# Fitting a nanobody to a four-helix bundle

How can a binder cover a surface where oily side chains lie among charged and polar ones? It must shield the former from water without leaving the latter short of partners. The target here is a four-helix bundle protein from Marinilabiliales, and the binder is a nanobody, numbered sequentially along its chain. All structures and binding effects are computed predictions, not experimental measurements.

Target: MKNYPHSSFFDFESLELYKKSLDFTDFVYDLIIRFPKEERFELGSQLNRAATSISLNIAEGCGESIPLSLRYLRIVRGSIRECLASSTIAFRRNYIDEQSYIEARTSLTELSKLAAGYKKFLNRKLNK

Starting nanobody: QVQLQESGGGLVQAGGSLRLSCAASGNTFSISAMGWYRQAPGKEREFVAGILMDLIEYADSVKGRFTISRDNAKNTVYLQMNSLKPEDTAVYYCAAELYTSPGKYWGQGTQVTVSS

Structure prediction before any mutation:
Amino acid sequence: MKNYPHSSFFDFESLELYKKSLDFTDFVYDLIIRFPKEERFELGSQLNRAATSISLNIAEGCGESIPLSLRYLRIVRGSIRECLASSTIAFRRNYIDEQSYIEARTSLTELSKLAAGYKKFLNRKLNK
Amino acid sequence: QVQLQESGGGLVQAGGSLRLSCAASGNTFSISAMGWYRQAPGKEREFVAGILMDLIEYADSVKGRFTISRDNAKNTVYLQMNSLKPEDTAVYYCAAELYTSPGKYWGQGTQVTVSS
Repeated sequence: MKNYPHSSFFDFESLELYKKSLDFTDFVYDLIIRFPKEERFELGSQLNRAATSISLNIAEGCGESIPLSLRYLRIVRGSIRECLASSTIAFRRNYIDEQSYIEARTSLTELSKLAAGYKKFLNRKLNK
Repeated sequence: QVQLQESGGGLVQAGGSLRLSCAASGNTFSISAMGWYRQAPGKEREFVAGILMDLIEYADSVKGRFTISRDNAKNTVYLQMNSLKPEDTAVYYCAAELYTSPGKYWGQGTQVTVSS
């Protein structure tokens, strides 16, 4: 895990959702290296793009109005689902082993739960 | 949206060299990967070379002869093609992927013709 400041000026950096999304991008990068070379810039780059989009949209939405933040979370949810689909395709084609696929599903499930919790938090603030 | 403009194609004798350029404009900050593909007459478009962060890959048929590189200041990706063979004859396409949407953005293509 790379060194990252415990406390920073950018408020999204303390979000568990954001931290875990960064860990997932590292996992995906190491995963696509295992794909056949001809797939690294097909399915692999697609998976990388979707994984990175999770982190970028969390950061972009943080600090916006609550309605706009909720809109960014819909994009985050879509990207999580895209990562699951792409990982499932990779597993079905034998580009990755079952252990790597289970790790991907576990991470994406955690990200989904964190995103849902953050959505509930934002909705409660919106209704006040 | 990103626009891709290829240049540098042409006619060259076998054993020769060409350097292709692909200049990106528009929403270039969102580019997650860039690469080169080629399509010979009557064949499917095929991967040639790509760059994603520090990952660089080549098709086996061009490895050791072609080099992909990037100039971020110019938002430009290059393909240096050495030791060219007649079977390298194709239209070469630049492609980009953006973090903001699935799929690839394509340039118009540039013709490379290698005569024996």

Each variant is compared with the working design, the best so far. Changes are always to the nanobody.

## 1. Y99D

What happens when Tyr99, in the CDR3 loop, becomes aspartate?

The variant is predicted to bind far worse. Tyrosine rests against the target's Arg49, Thr52 and Leu56, with a backbone hydrogen bond to Arg49. With aspartate no reliable pose emerges, perhaps because a small charged group covers this patch poorly.

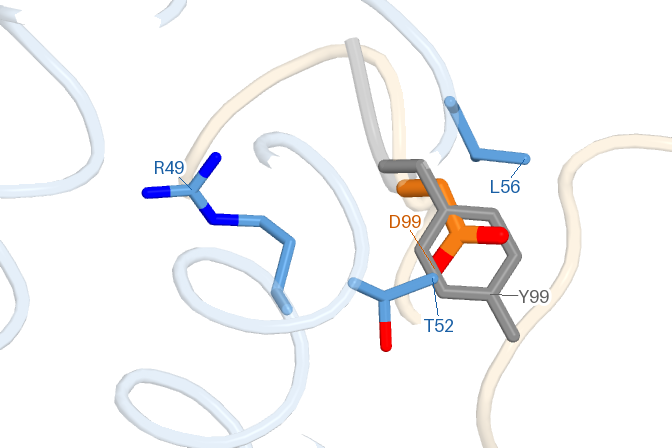
Y99D beside the target's Arg49, Thr52 and Leu56, with the old side chain gray, the new one orange and target residues blue. Dashes in these pictures mark polar contacts in a single prediction; the description keeps to bonds found in a majority of the models.

## 2. L55D

How does aspartate fare in place of Leu55, in CDR2?

It is predicted to impair binding severely. Leucine lies against the target's Tyr29 and Phe41, and the variant finds no dependable pose. Burying a charge against these rings would probably be costly.

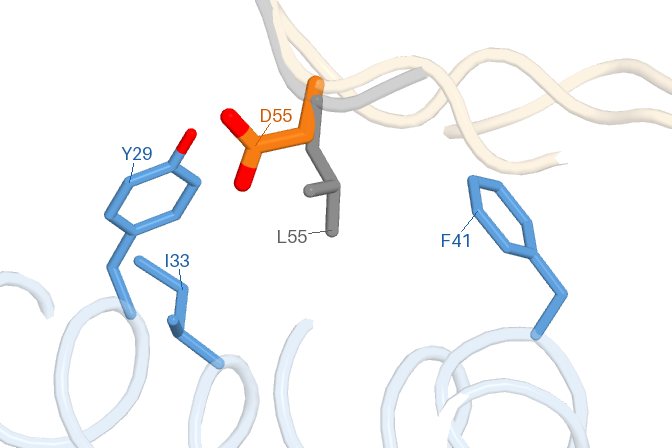
L55D, overlaid on the earlier design's pose, with the target's Tyr29, Ile33 and Phe41.

## 3. Y99V

What does valine do in place of Tyr99?

The change is computed to be favorable and enters the working design. Valine keeps the backbone bond to the target's Arg49 and the packing against Thr52 and Leu56, while trading packing on Arg49 for Ser53. Its compact shape may suit this helix face.

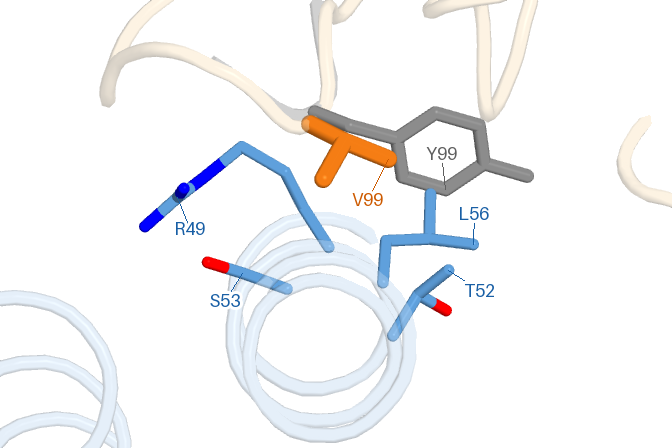
Y99V with the target's Arg49, Thr52, Ser53 and Leu56.

## 4. P102L

What follows when Pro102, in CDR3, becomes leucine?

The variant is predicted to bind worse. Proline only grazes the target's Gln46, Arg49 and Glu82, and leucine grazes just the last two. The binder's Glu97 and Gly103 lose their hydrogen bonds to Gln46, so the cost may lie in a shifted loop.

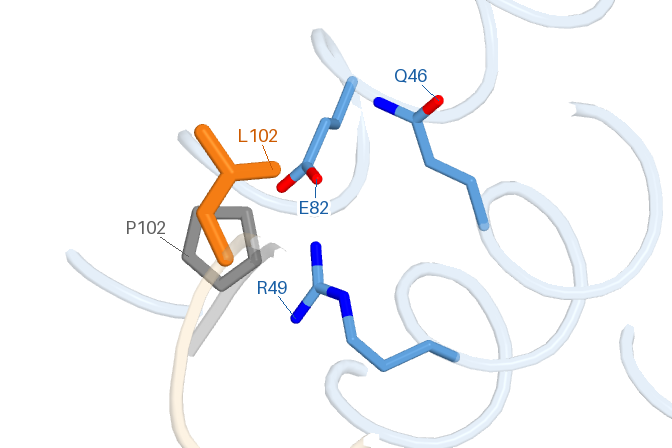
P102L with the target's Gln46, Arg49 and Glu82.

## 5. S32T

What is the effect of threonine in place of Ser32, in CDR1?

It is predicted to improve binding and joins Val99 in the working design. Serine only brushes the target's Asn48 and Arg49, whereas threonine settles against Arg49 and Thr52. The added methyl group probably fills a gap. The binder's Glu97 also gains packing against the target's Gln46.

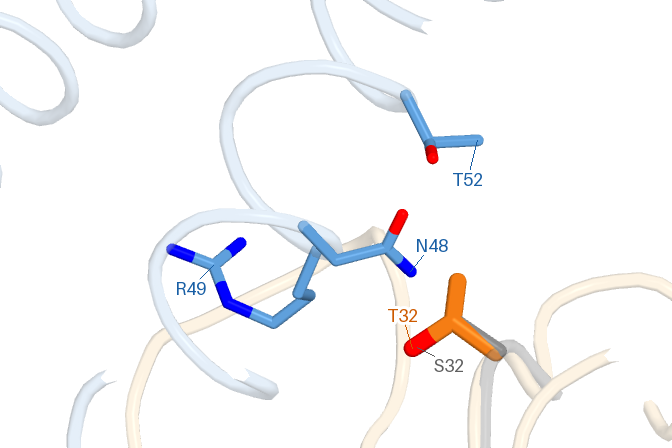
S32T with the target's Asn48, Arg49 and Thr52.

## 6. G103L

How does the design respond to leucine at Gly103, in CDR3?

The change is computed to be unfavorable. Glycine's backbone bonds to the target's Gln46, but leucine makes no lasting contact. Although the binder's Pro102 takes up a bond to Gln46, its Thr32 loses packing on Arg49, Glu97 loses packing on Gln46, and Lys104 loses a salt bridge to Glu42. The loop may need glycine's flexibility.

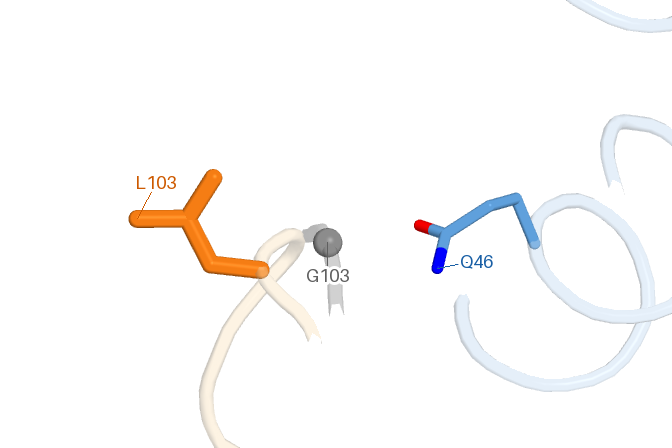
G103L with the target's Gln46.

## 7. V99Y

With Thr32 in place, what happens if Val99 returns to tyrosine?

Predicted binding is about the same, and valine stays. Tyrosine keeps valine's contacts and adds hydrogen bonds to the target's Ser53 and Glu60, while the binder's Glu97 loses packing on Gln46. Valine's earlier advantage may depend on the residue at binder position 32.

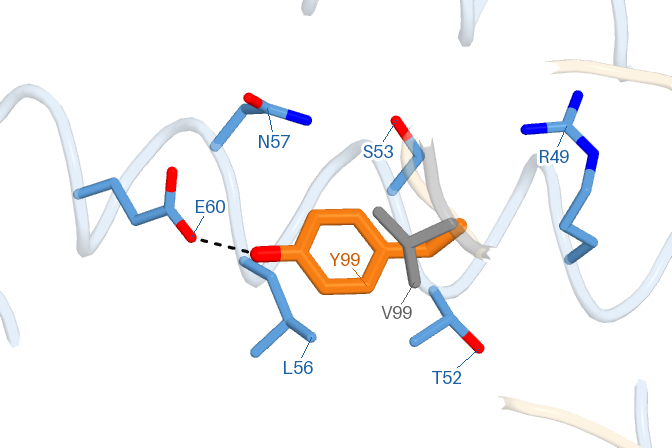
V99Y with the target's Arg49, Thr52, Ser53, Leu56 and Glu60.

## 8. T32A

What comes of trimming Thr32 to alanine?

The variant is predicted to bind worse. Alanine still meets the target's Arg49 but no longer Thr52, and the binder's Lys104 loses its salt bridge to Glu42. Like serine, alanine seems too small to span this spot.

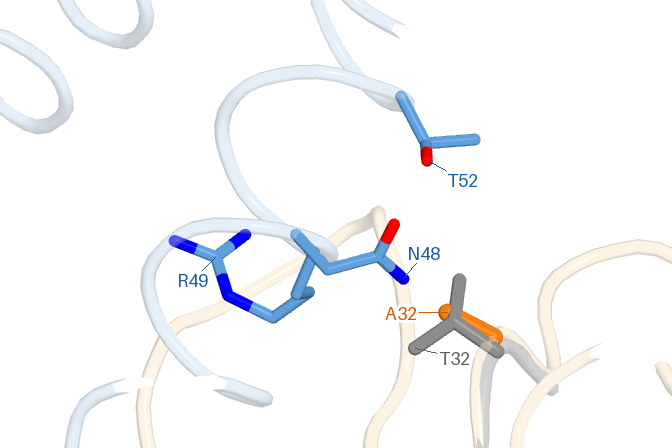
T32A with the target's Asn48, Arg49 and Thr52.

## 9. G50A

What does a methyl group do at Gly50, in CDR2?

It is predicted to impair binding greatly. Alanine presses against the target's Phe41, which glycine hardly touches. However, the binder's Tyr37 loses its hydrogen bond to the Phe41 backbone, and Glu97 its packing on Gln46. The new contact may be crowding the ring.

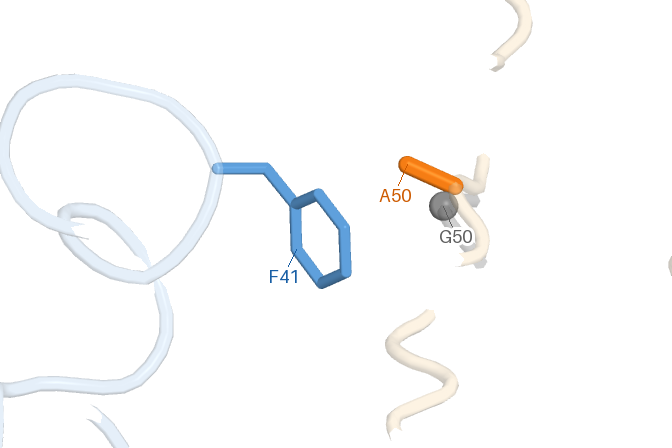
G50A with the target's Phe41.

## 10. V99L

How does leucine compare with Val99?

The change is computed to be unfavorable. Both residues bond through their backbone to the target's Arg49 and lie against Thr52, Ser53 and Leu56. The contacts do not explain the difference.

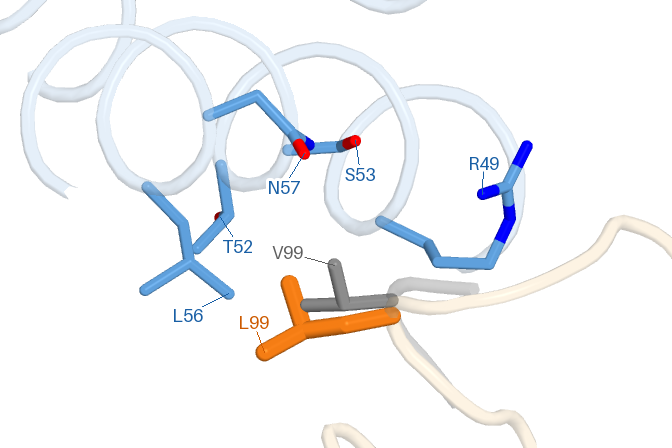
V99L with the target's Arg49, Thr52, Ser53 and Leu56.

## 11. L52K

What happens when Leu52, in CDR2, becomes lysine?

The variant is predicted to bind much worse. Leucine nestles among the target's Tyr29, Ile32, Phe41, Ser45 and Asn48, while lysine yields no trustworthy pose. This largely nonpolar setting probably cannot compensate a buried charge.

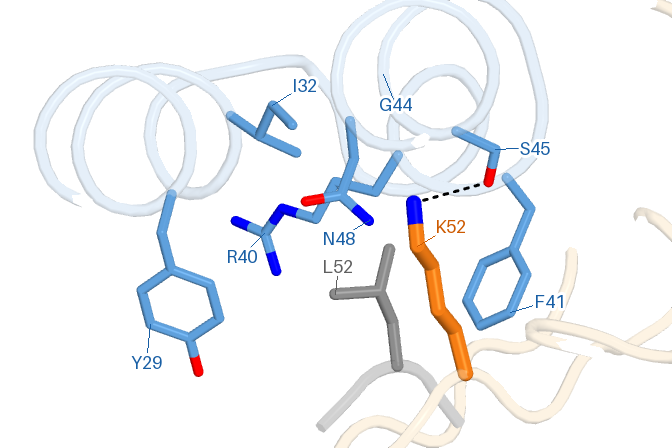
L52K with the target's Tyr29, Ile32, Phe41, Ser45 and Asn48.

## 12. V99D

How does aspartate at position 99 fare now that Thr32 is present?

It is predicted to impair binding, though this time a pose forms. Aspartate keeps the backbone bond to the target's Arg49, adds one to Ser53, and still touches Ser53 and Leu56. Packing on Thr52 disappears, as does that of the binder's Glu97 on Gln46. Again, a carboxylate seems poorly suited to this patch.

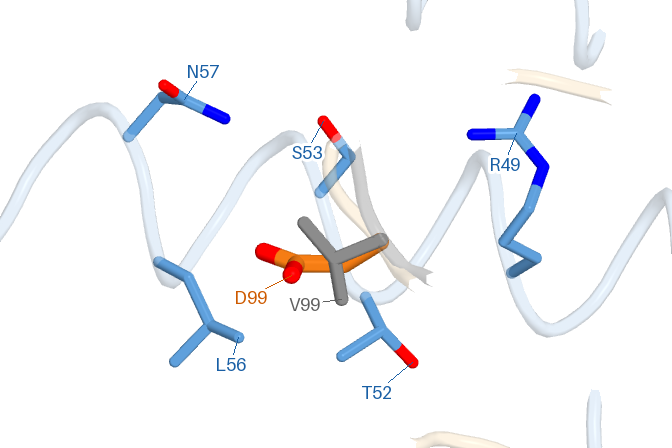
V99D with the target's Arg49, Thr52, Ser53 and Leu56.

## 13. G50P

What results from proline in place of Gly50?

The change is computed to be strongly unfavorable. Proline leans on the target's Phe41, while the binder's Asp54 gains a bond to Tyr29 and Leu55 reaches Ile32. But the binder's Tyr37 loses its bonds to Phe41 and Glu42, and Thr32 slips off Arg49. As with alanine, added bulk appears to unseat the target's loop.

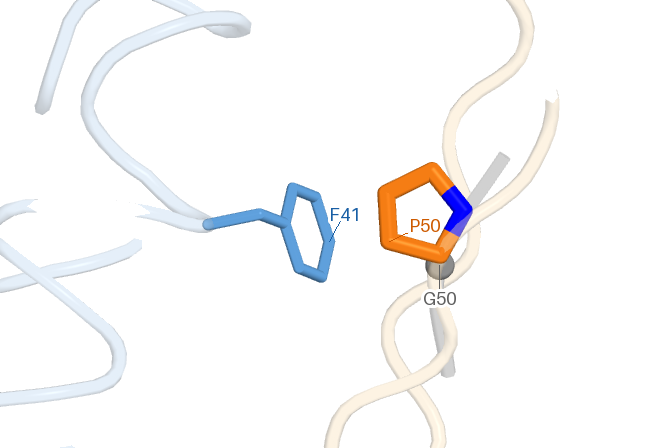
G50P with the target's Phe41.

## 14. L55T

How does threonine serve in place of Leu55?

The variant is predicted to bind far worse. Leucine packs against the target's Tyr29 and Phe41 and bonds to Tyr29 through its backbone. Threonine offers only a hydrogen bond to Tyr29. The binder's Leu52 also loses packing on Tyr29, and Glu97 on Gln46. A polar contact apparently cannot replace the nonpolar cover.

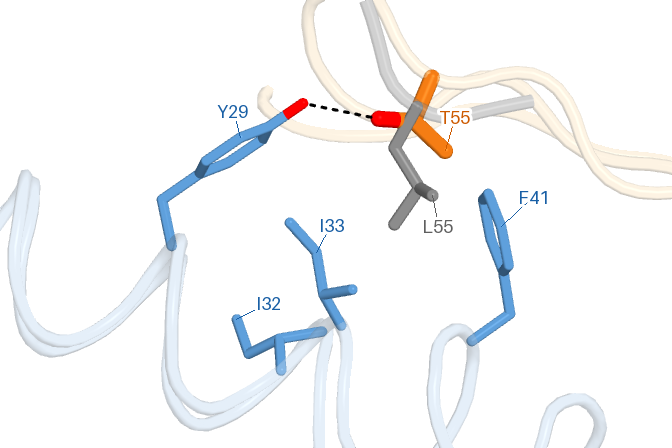
L55T with the target's Tyr29, Ile32, Ile33 and Phe41.

## 15. P102Y

What does tyrosine do in place of Pro102?

Predicted binding is essentially unchanged, and proline stays. Proline now rests on the target's Arg49, whereas tyrosine rests on Gln46, and the binder's Glu57 loses packing on Lys37. Since this large ring is tolerated, size alone is unlikely to explain leucine's result here.

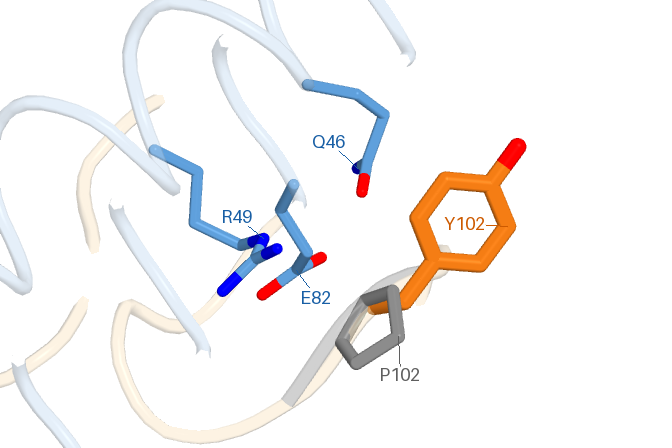
P102Y with the target's Gln46, Arg49 and Glu82.

## 16. L55W

What follows when Leu55 becomes tryptophan?

The change is predicted to impair binding sharply. Tryptophan contacts the target's Ile33 instead of Tyr29 and Phe41. The binder's Leu52 also leaves Tyr29, and Thr32 leaves Arg49 and Thr52. Together with aspartate and threonine, this suggests that the position needs leucine's shape as well as its oiliness.

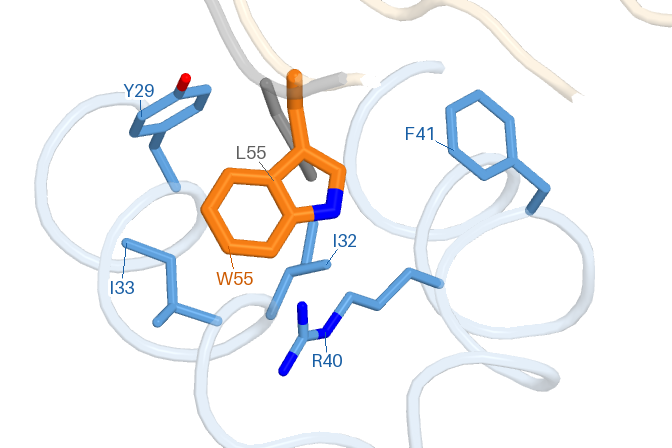
L55W with the target's Tyr29, Ile33 and Phe41.

## 17. S101R

What is the effect of arginine at Ser101, in CDR3?

The change is computed to be about neutral and is not kept. Both residues hydrogen-bond to the target's Arg49 through their backbone, which may explain why the side chain matters little. The binder's Glu97 loses packing on Gln46.

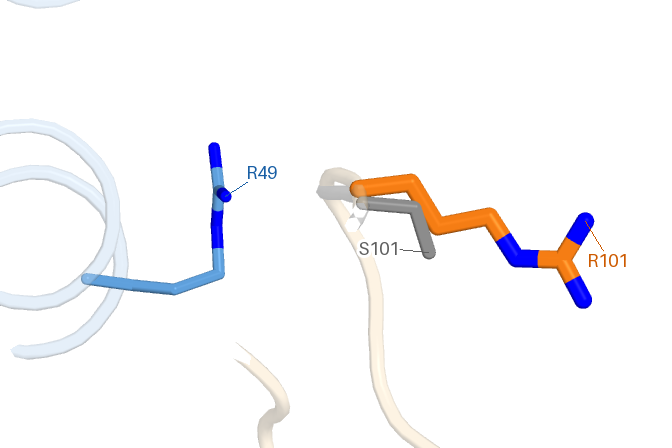
S101R with the target's Arg49.

## What this target wants

The best design carries S32T/Y99V and is predicted to bind far better than the starting nanobody, with a confidently modelled interface.

Final nanobody: QVQLQESGGGLVQAGGSLRLSCAASGNTFSITAMGWYRQAPGKEREFVAGILMDLIEYADSVKGRFTISRDNAKNTVYLQMNSLKPEDTAVYYCAAELVTSPGKYWGQGTQVTVSS

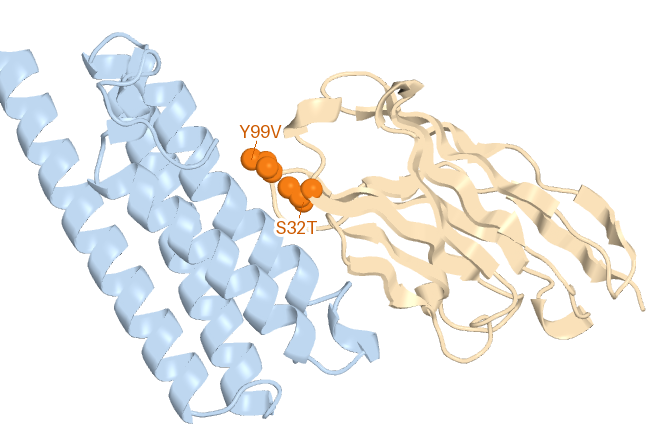
The final complex, with the target pale blue, the binder pale orange and the changed side chains as orange spheres.

Around the target's Tyr29 and Phe41, the predictions favor leucine at binder positions 52 and 55. They also favor glycine at 50, which appears to leave room for Phe41 while the binder's Tyr37 bonds to that residue's backbone and to Glu42.

Along the target helix bearing Arg49, Thr52 and Leu56, they favor threonine at binder position 32 and valine at 99, where tyrosine does about as well once Thr32 is present. Gly103 is preferred for its backbone bond to the target's Gln46. Binder position 101 tolerates serine or arginine, and 102 proline or tyrosine.

In the final model, the binder's Glu57 pairs with the target's Lys37 and Arg40, Asp60 with Lys37, and Lys104 with Glu42, while Glu97 bonds to Ser45 and Gln46. These binder residues were never varied, so their importance is untested.

The predictions argue against charge at binder positions 52, 55 and 99, polar or oversized replacements at 55, smaller residues at 32, leucine at 99, 102 or 103, and added bulk at 50.